How do you grip a surface where oily side chains lie right beside charged ones? The target here, a bacterial four-helix bundle protein, presents leucines and aromatic rings among arginines, lysines and glutamates. A binder has to cover the greasy parts without stranding a charge away from water or a partner.

The target's sequence is: MEKPFDLEERTFLFAKECRIYIQKLPKTISNIEDGKQLVRSSGSVGANYIEANEKLGEKDLSFRLKIARKEAKESKYWLRLLQELNPELK

The starting design, a 93-residue minibinder, is: SEEADAALIQAMLQFMGSLTMGGAPAKKRRRVVRQFVKDFKKAETPEEAAAVAEKAAAELAEDGEGEFSDEEFDLVLEVRMKHPVVKRVLKSR

Here is the predicted structure of the unmutated complex.
């Protein structure tokens, strides 16, 4: 399922892949807590994109896109942390 | 037309989303954003604006280990929000 212009599908797949990755991690204290953060932030990216796509006013559109950006950056931070501590996994 | 208006909105969302998701190498992203700003400002119709945004989105639709740039994201958002064609299209929705 590869549609470069279908951001709803791209963000959904991102969240799904994050959850699959987290399921493979050893259940250490940090993996559990950081995994919870990643689950929340990765799902929020798509949720905010959906809100941006809802023909909101100009201010609300900008606000939702900025939130989605923040959540995407947070997700990359948690992924980097998890990957550094669990290098045997992808 | 209504089709062109819809295409413009979707192309801009896809472009902004690609910037949000990252992936493209920084040099490529900077080049694409700079070209987008130049071309988008010249667009005078929704069809022209949509084509510029679609091209930019397609160029950034690659997976990779690219970096975020808040500055580029904010610039693209500002250029979009200030564009007369975009303002007219959003008002008609």

Every structure and outcome here is computed, so a prediction of the interface, rather than an experiment, decides how each variant ranks. Each is built on the running best and compared with it, and its changes carry forward only if it ranks higher.

The first variant pairs Q14→R in binder helix 1 with D74→L in helix 4. The glutamine lies against target D6 and L7, hydrogen bonding to the latter's backbone, and the aspartate forms a salt bridge with target R69. The pair ranks lower. No reliable binding arrangement emerges, so either change could be responsible.

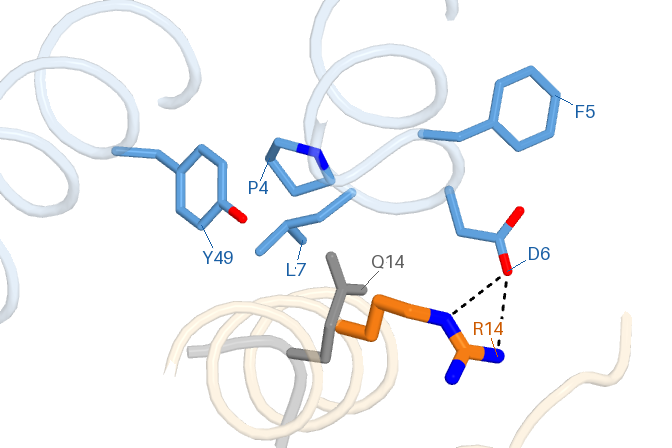
Q14→R, with the old side chain in gray, the new one in orange, and target residues including D6 and L7 in blue. In every panel, a dashed line is a polar contact in that particular model; a bond that most other predictions lack is treated as absent in the text.

M21→Y changes a helix 1 methionine that rests on target F14 and bonds through its backbone to target K76. This ranks lower too, and the binder's placement becomes uncertain. Perhaps a rigid ring cannot fit where a flexible chain does.

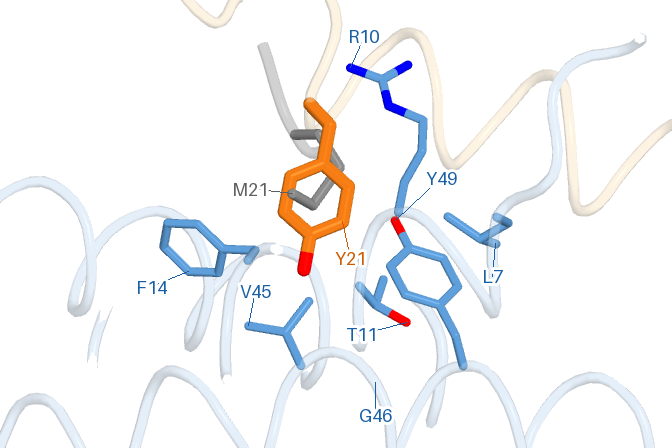
M21→Y near target F14, V45 and Y49.

A61→W enlarges a binder loop residue that has no stable contact with the target. The ranking is essentially unchanged. Tryptophan reaches target F5, L7 and R10, but hydrogen bonds to target R10 and K76 disappear elsewhere, possibly cancelling the gain.

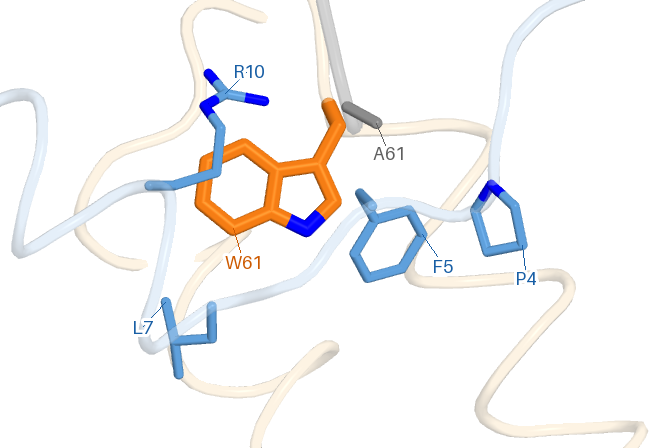
A61→W beside target F5, L7 and R10.

Next come G17→L and M21→L in helix 1, where the glycine only grazes target L7 and the methionine meets target F14 and K76. The variant ranks higher and becomes the running best. Binder L17 nestles among target L7, R10, T11 and Y49, its backbone bonding to Y49, while binder L21 keeps the F14 contact. Filling the space beside glycine with a hydrophobic group is the likely benefit, though neither change is tested alone.

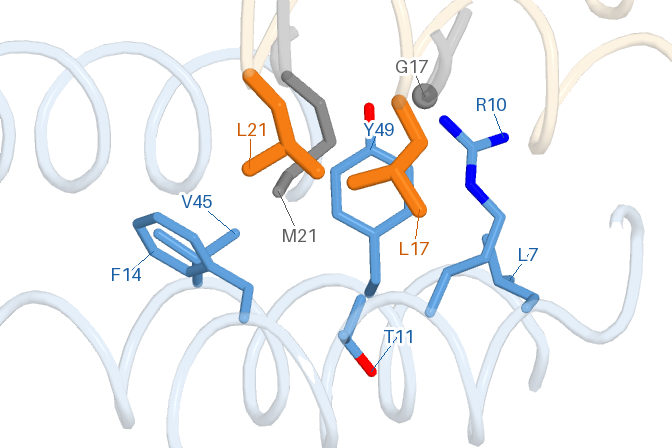
G17→L and M21→L among target L7, T11, F14 and Y49.

M16→Y alters a helix 1 residue touching target Y49, while F73→G removes a helix 4 ring lying across target L65 and R69. Together they rank lower. The tyrosine keeps the Y49 contact and reaches both L65 and R69, but the glycine scarcely meets R69. The new ring may not make up for the lost one, and glycine also tends to loosen helices.

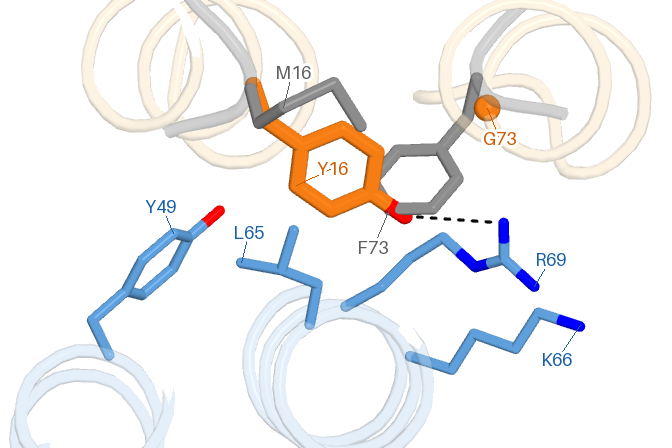
M16→Y and F73→G near target Y49, L65 and R69.

In helix 4, E78→S replaces a glutamate with no lasting target contact. It ranks about level with the running best. Serine finds no partner either, which probably explains the indifference.

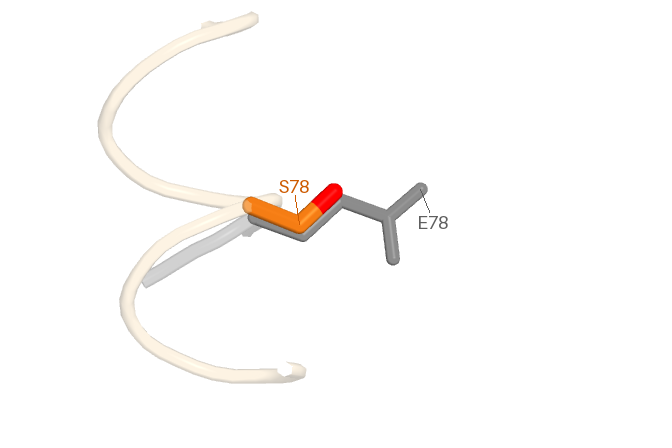
E78→S, with no target residue close enough to draw.

R80→K, also in helix 4, swaps an arginine that leans on target L61. The design ranks higher, and the lysine carries forward. It makes no consistent target contact, and binder T20 eases off target Y49, so the contacts do not explain the gain.

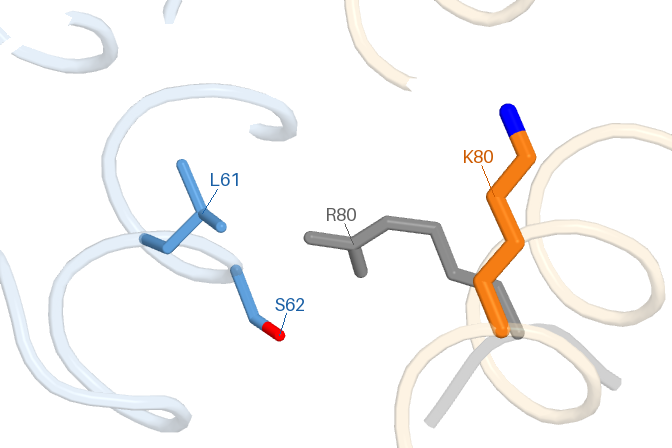
R80→K near target L61 and S62.

L13→K changes a helix 1 leucine surrounded by target L7, Y49, A52, N53 and L65, and L90→Y changes a helix 5 leucine against target E58 and L61. This variant ranks far lower, with no dependable model of the complex. Burying a charge in largely hydrophobic surroundings is a plausible cause, although the tyrosine may contribute.

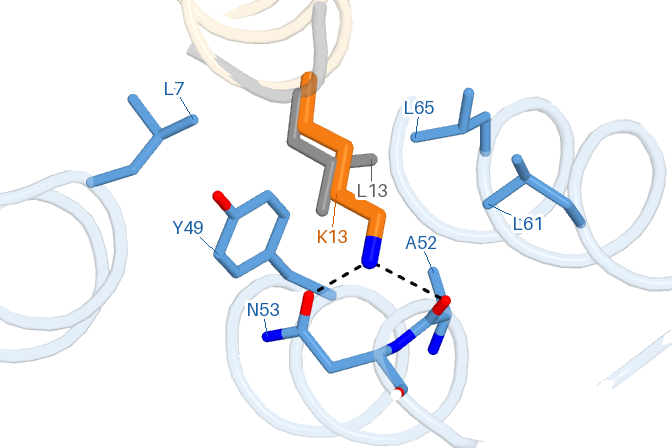
L13→K amid target L7, Y49, A52, N53 and L65.

With S18→N, the residue replaced is a helix 1 serine hydrogen bonded to target R10. The result ranks lower. Asparagine keeps that bond, but binder Q14 loses its bonds to R10 and binder M16 its backbone bond to target Y49. The larger side chain seems to unsettle its neighbours.

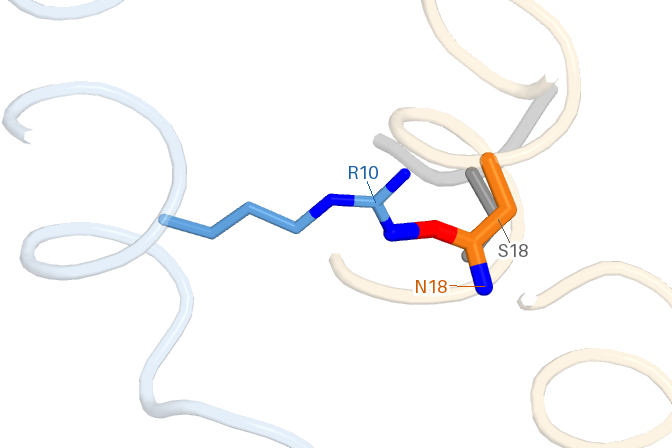
S18→N beside target R10.

T20→E puts an acid in helix 1, where threonine lightly brushes target Y49, A68, R69, A72 and K76. It ranks below the running best. Glutamate hydrogen bonds to Y49 and the R69 backbone, among other new contacts, yet binder D70 loses its salt bridge to R69. That loss, or the cost of partly burying a charge, may outweigh the additions.

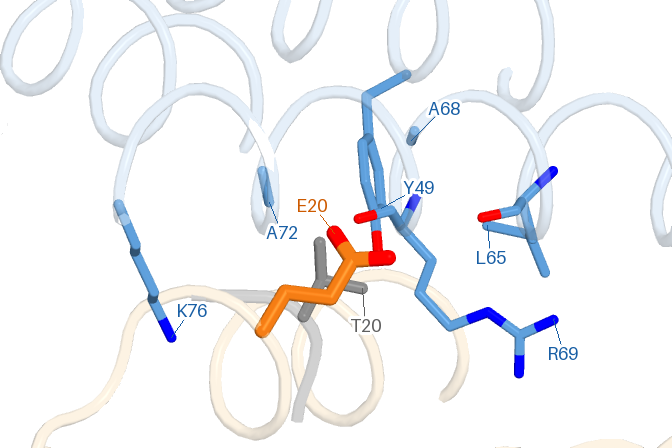
T20→E near target Y49, A68, R69 and K76.

F68→N replaces a binder loop phenylalanine that lies along target R69 and K73. This one ranks higher and becomes the running best. Asparagine hydrogen bonds to target K76, and binder D70 now settles against R69. A small polar group plausibly suits this positively charged patch better than an oily ring.

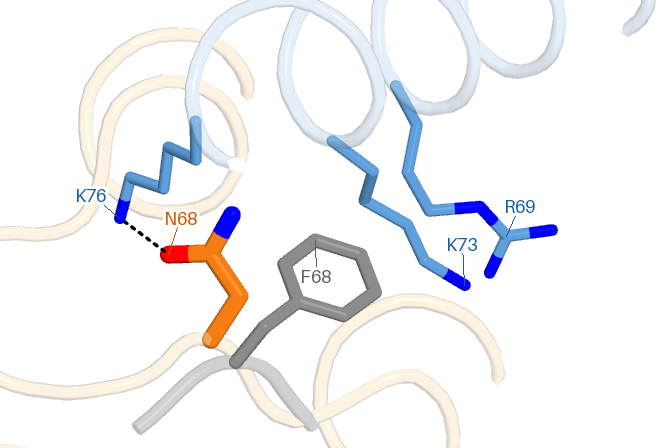
F68→N beside target R69, K73 and K76.

L17→F alters the helix 1 leucine tucked among target L7, R10, T11 and Y49, alongside P46→A at a helix 3 position with no regular target contact. The ranking falls far lower. Phenylalanine touches the same residues, but backbone bonds from binder Q14 and L21 vanish, as does the salt bridge from binder K87 to target E58. The ring may be too bulky, or losing proline may affect the fold.

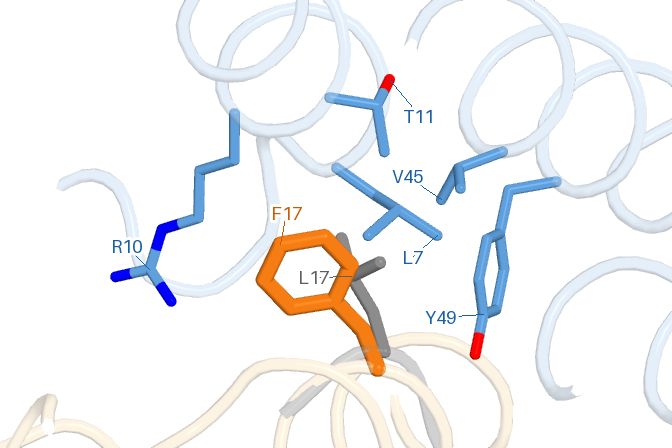
L17→F among target L7, R10, T11 and Y49.

L77→I changes a helix 4 leucine touching target S62 and K66, and L90→F changes the helix 5 leucine on target E58 and L61. The combination ranks far lower. Isoleucine trades S62 for target L65, phenylalanine keeps the old partners, and binder K87 loses its salt bridge to E58. Both remain hydrophobic, which suggests that shape matters at one or both positions.

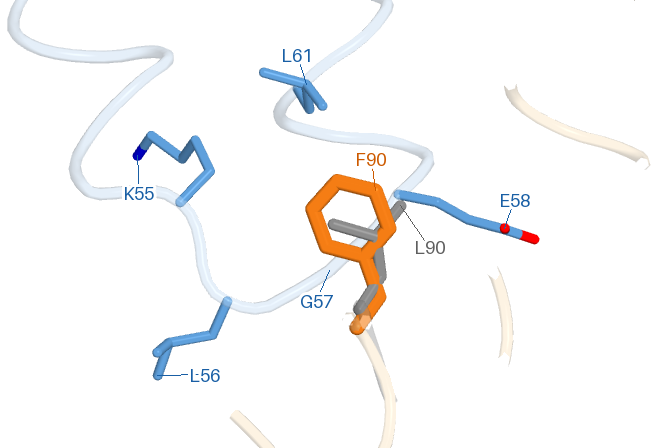
L90→F near target E58 and L61.

In helix 1, L13→K now comes with Q14→T. The leucine sits in its pocket around target Y49 and L65, while the glutamine contacts target F5, L7 and R10. The variant ranks far lower and cannot be placed on the target with confidence. The same result with a different companion points toward the lysine, without isolating it.

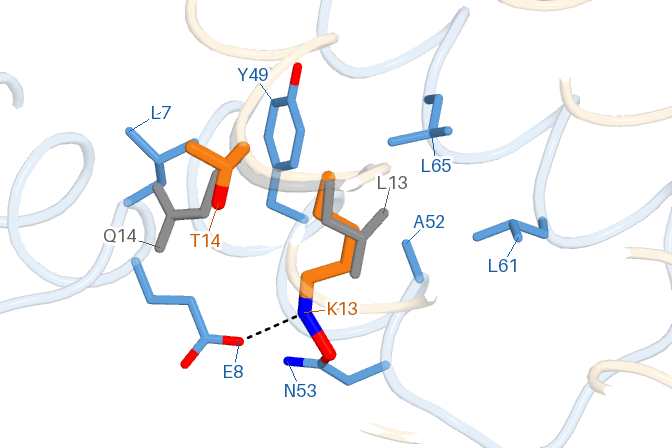
L13→K and Q14→T near target L7, Y49, N53 and L65.

G22→L and R93→K both alter binder loops, where the glycine skims target K76 and the arginine rests on target K55. They rank far lower together. The leucine only grazes target R10, the lysine moves to target L56, and binder Q14 and K87 lose their polar links to target R10 and E58, respectively. Losing glycine's flexibility might shift helix 1, but the changes cannot be separated.

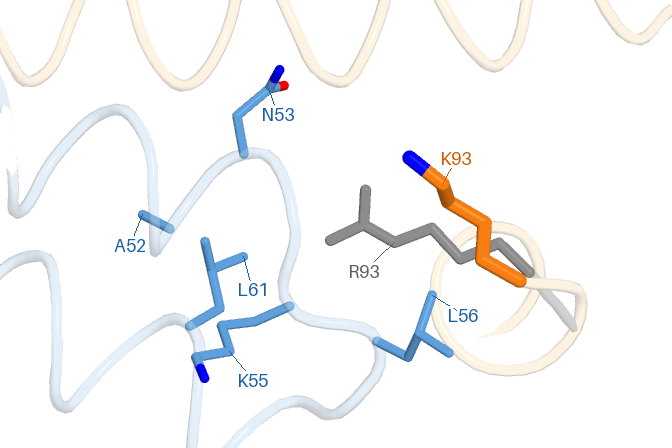
R93→K beside target K55 and L56.

E44→K in a binder loop and K80→Q in helix 4 replace residues without persistent target contacts. The pair ranks higher, and both carry forward. Neither new side chain engages the target steadily, so the contacts leave this gain unexplained.

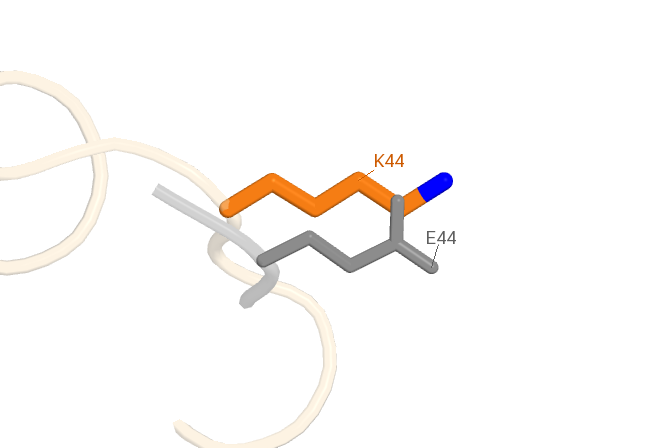
E44→K, with no target residue near enough to show.

D70→E and M81→L both fall in helix 4. The aspartate forms salt bridges with target R69 and K73, and the methionine touches target E58 and L61. The ranking hardly moves. Glutamate still touches R69 but bridges only to K73, and leucine retains just E58, suggesting some tolerance for similar side chains here.

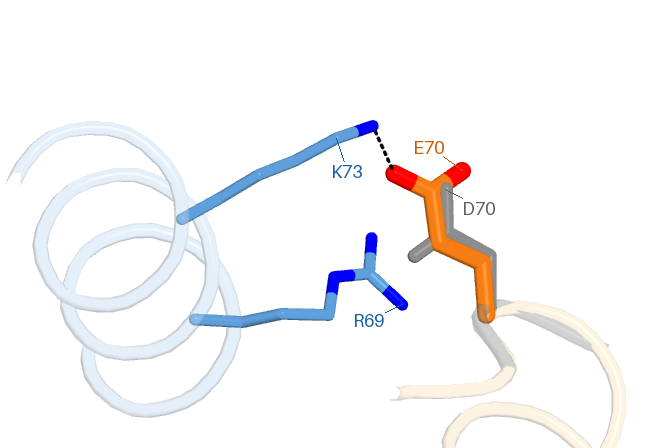
D70→E beside target R69 and K73.

L17→A shortens the helix 1 leucine that meets target L7, R10, T11 and Y49, while E62→K reverses a binder loop charge with no steady target partner. This ranks far lower. Alanine holds on only to Y49, the lysine just brushes target E2, and binder L21 and N68 lose their bonds to target K76. Emptying the space that leucine fills is the likeliest reason, though the charge reversal may share the blame.

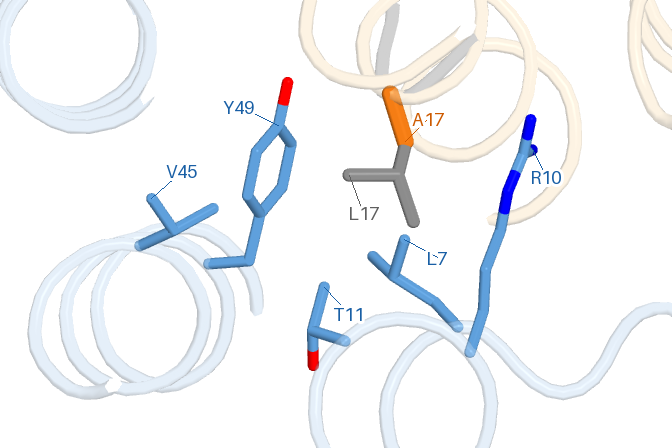
L17→A among target L7, R10, T11 and Y49.

The best design overall carries G17→L, M21→L, E44→K, F68→N and R80→Q, the last by way of lysine. It ranks far higher than the start, and its interface is predicted with confidence.

Its sequence is: SEEADAALIQAMLQFMLSLTLGGAPAKKRRRVVRQFVKDFKKAKTPEEAAAVAEKAAAELAEDGEGENSDEEFDLVLEVQMKHPVVKRVLKSR

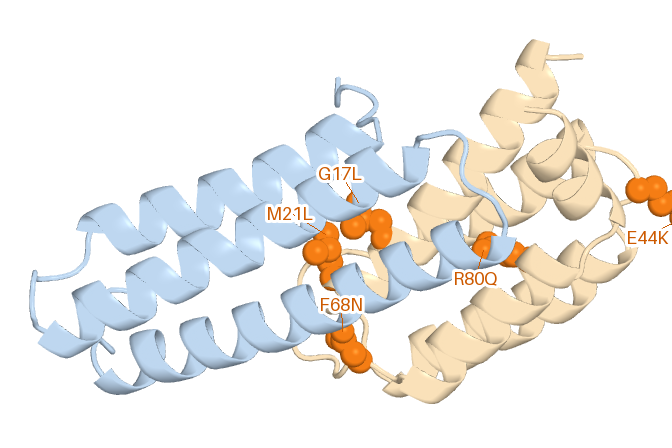
The final complex, with the target in pale blue, the binder in pale orange and side chains that differ from the start as orange spheres.

For this target, the predictions favor a closely fitted hydrophobic centre. On binder helix 1, that means leucines at 13 and 17 against target L7 and Y49, and another at 21 on target F14. Binder F73 covers target L65, with binder L77, M81 and L90 extending the packing toward target S62, L61 and E58. Much of this evidence comes from paired changes, so the individual preferences are inferred.

Around that centre, the predictions favor polar groups matched to the target's charges. Binder Q14 and S18 hydrogen bond to target R10, binder N68 meets target K76, and binder K87 pairs with target E58. Acids at binder positions 70 and 74 answer the positive patch of target R69 and K73.

The same predictions argue against a charge at binder position 13, an acid at 20, asparagine at 18 and tyrosine at 21. They also caution against going much smaller or bulkier than leucine at 17, stripping the ring from 73, or reshaping 77 and 90 together, and likewise 22 and 93. Extra contacts alone are a poor guide, since a side chain can gain them while its neighbours lose theirs.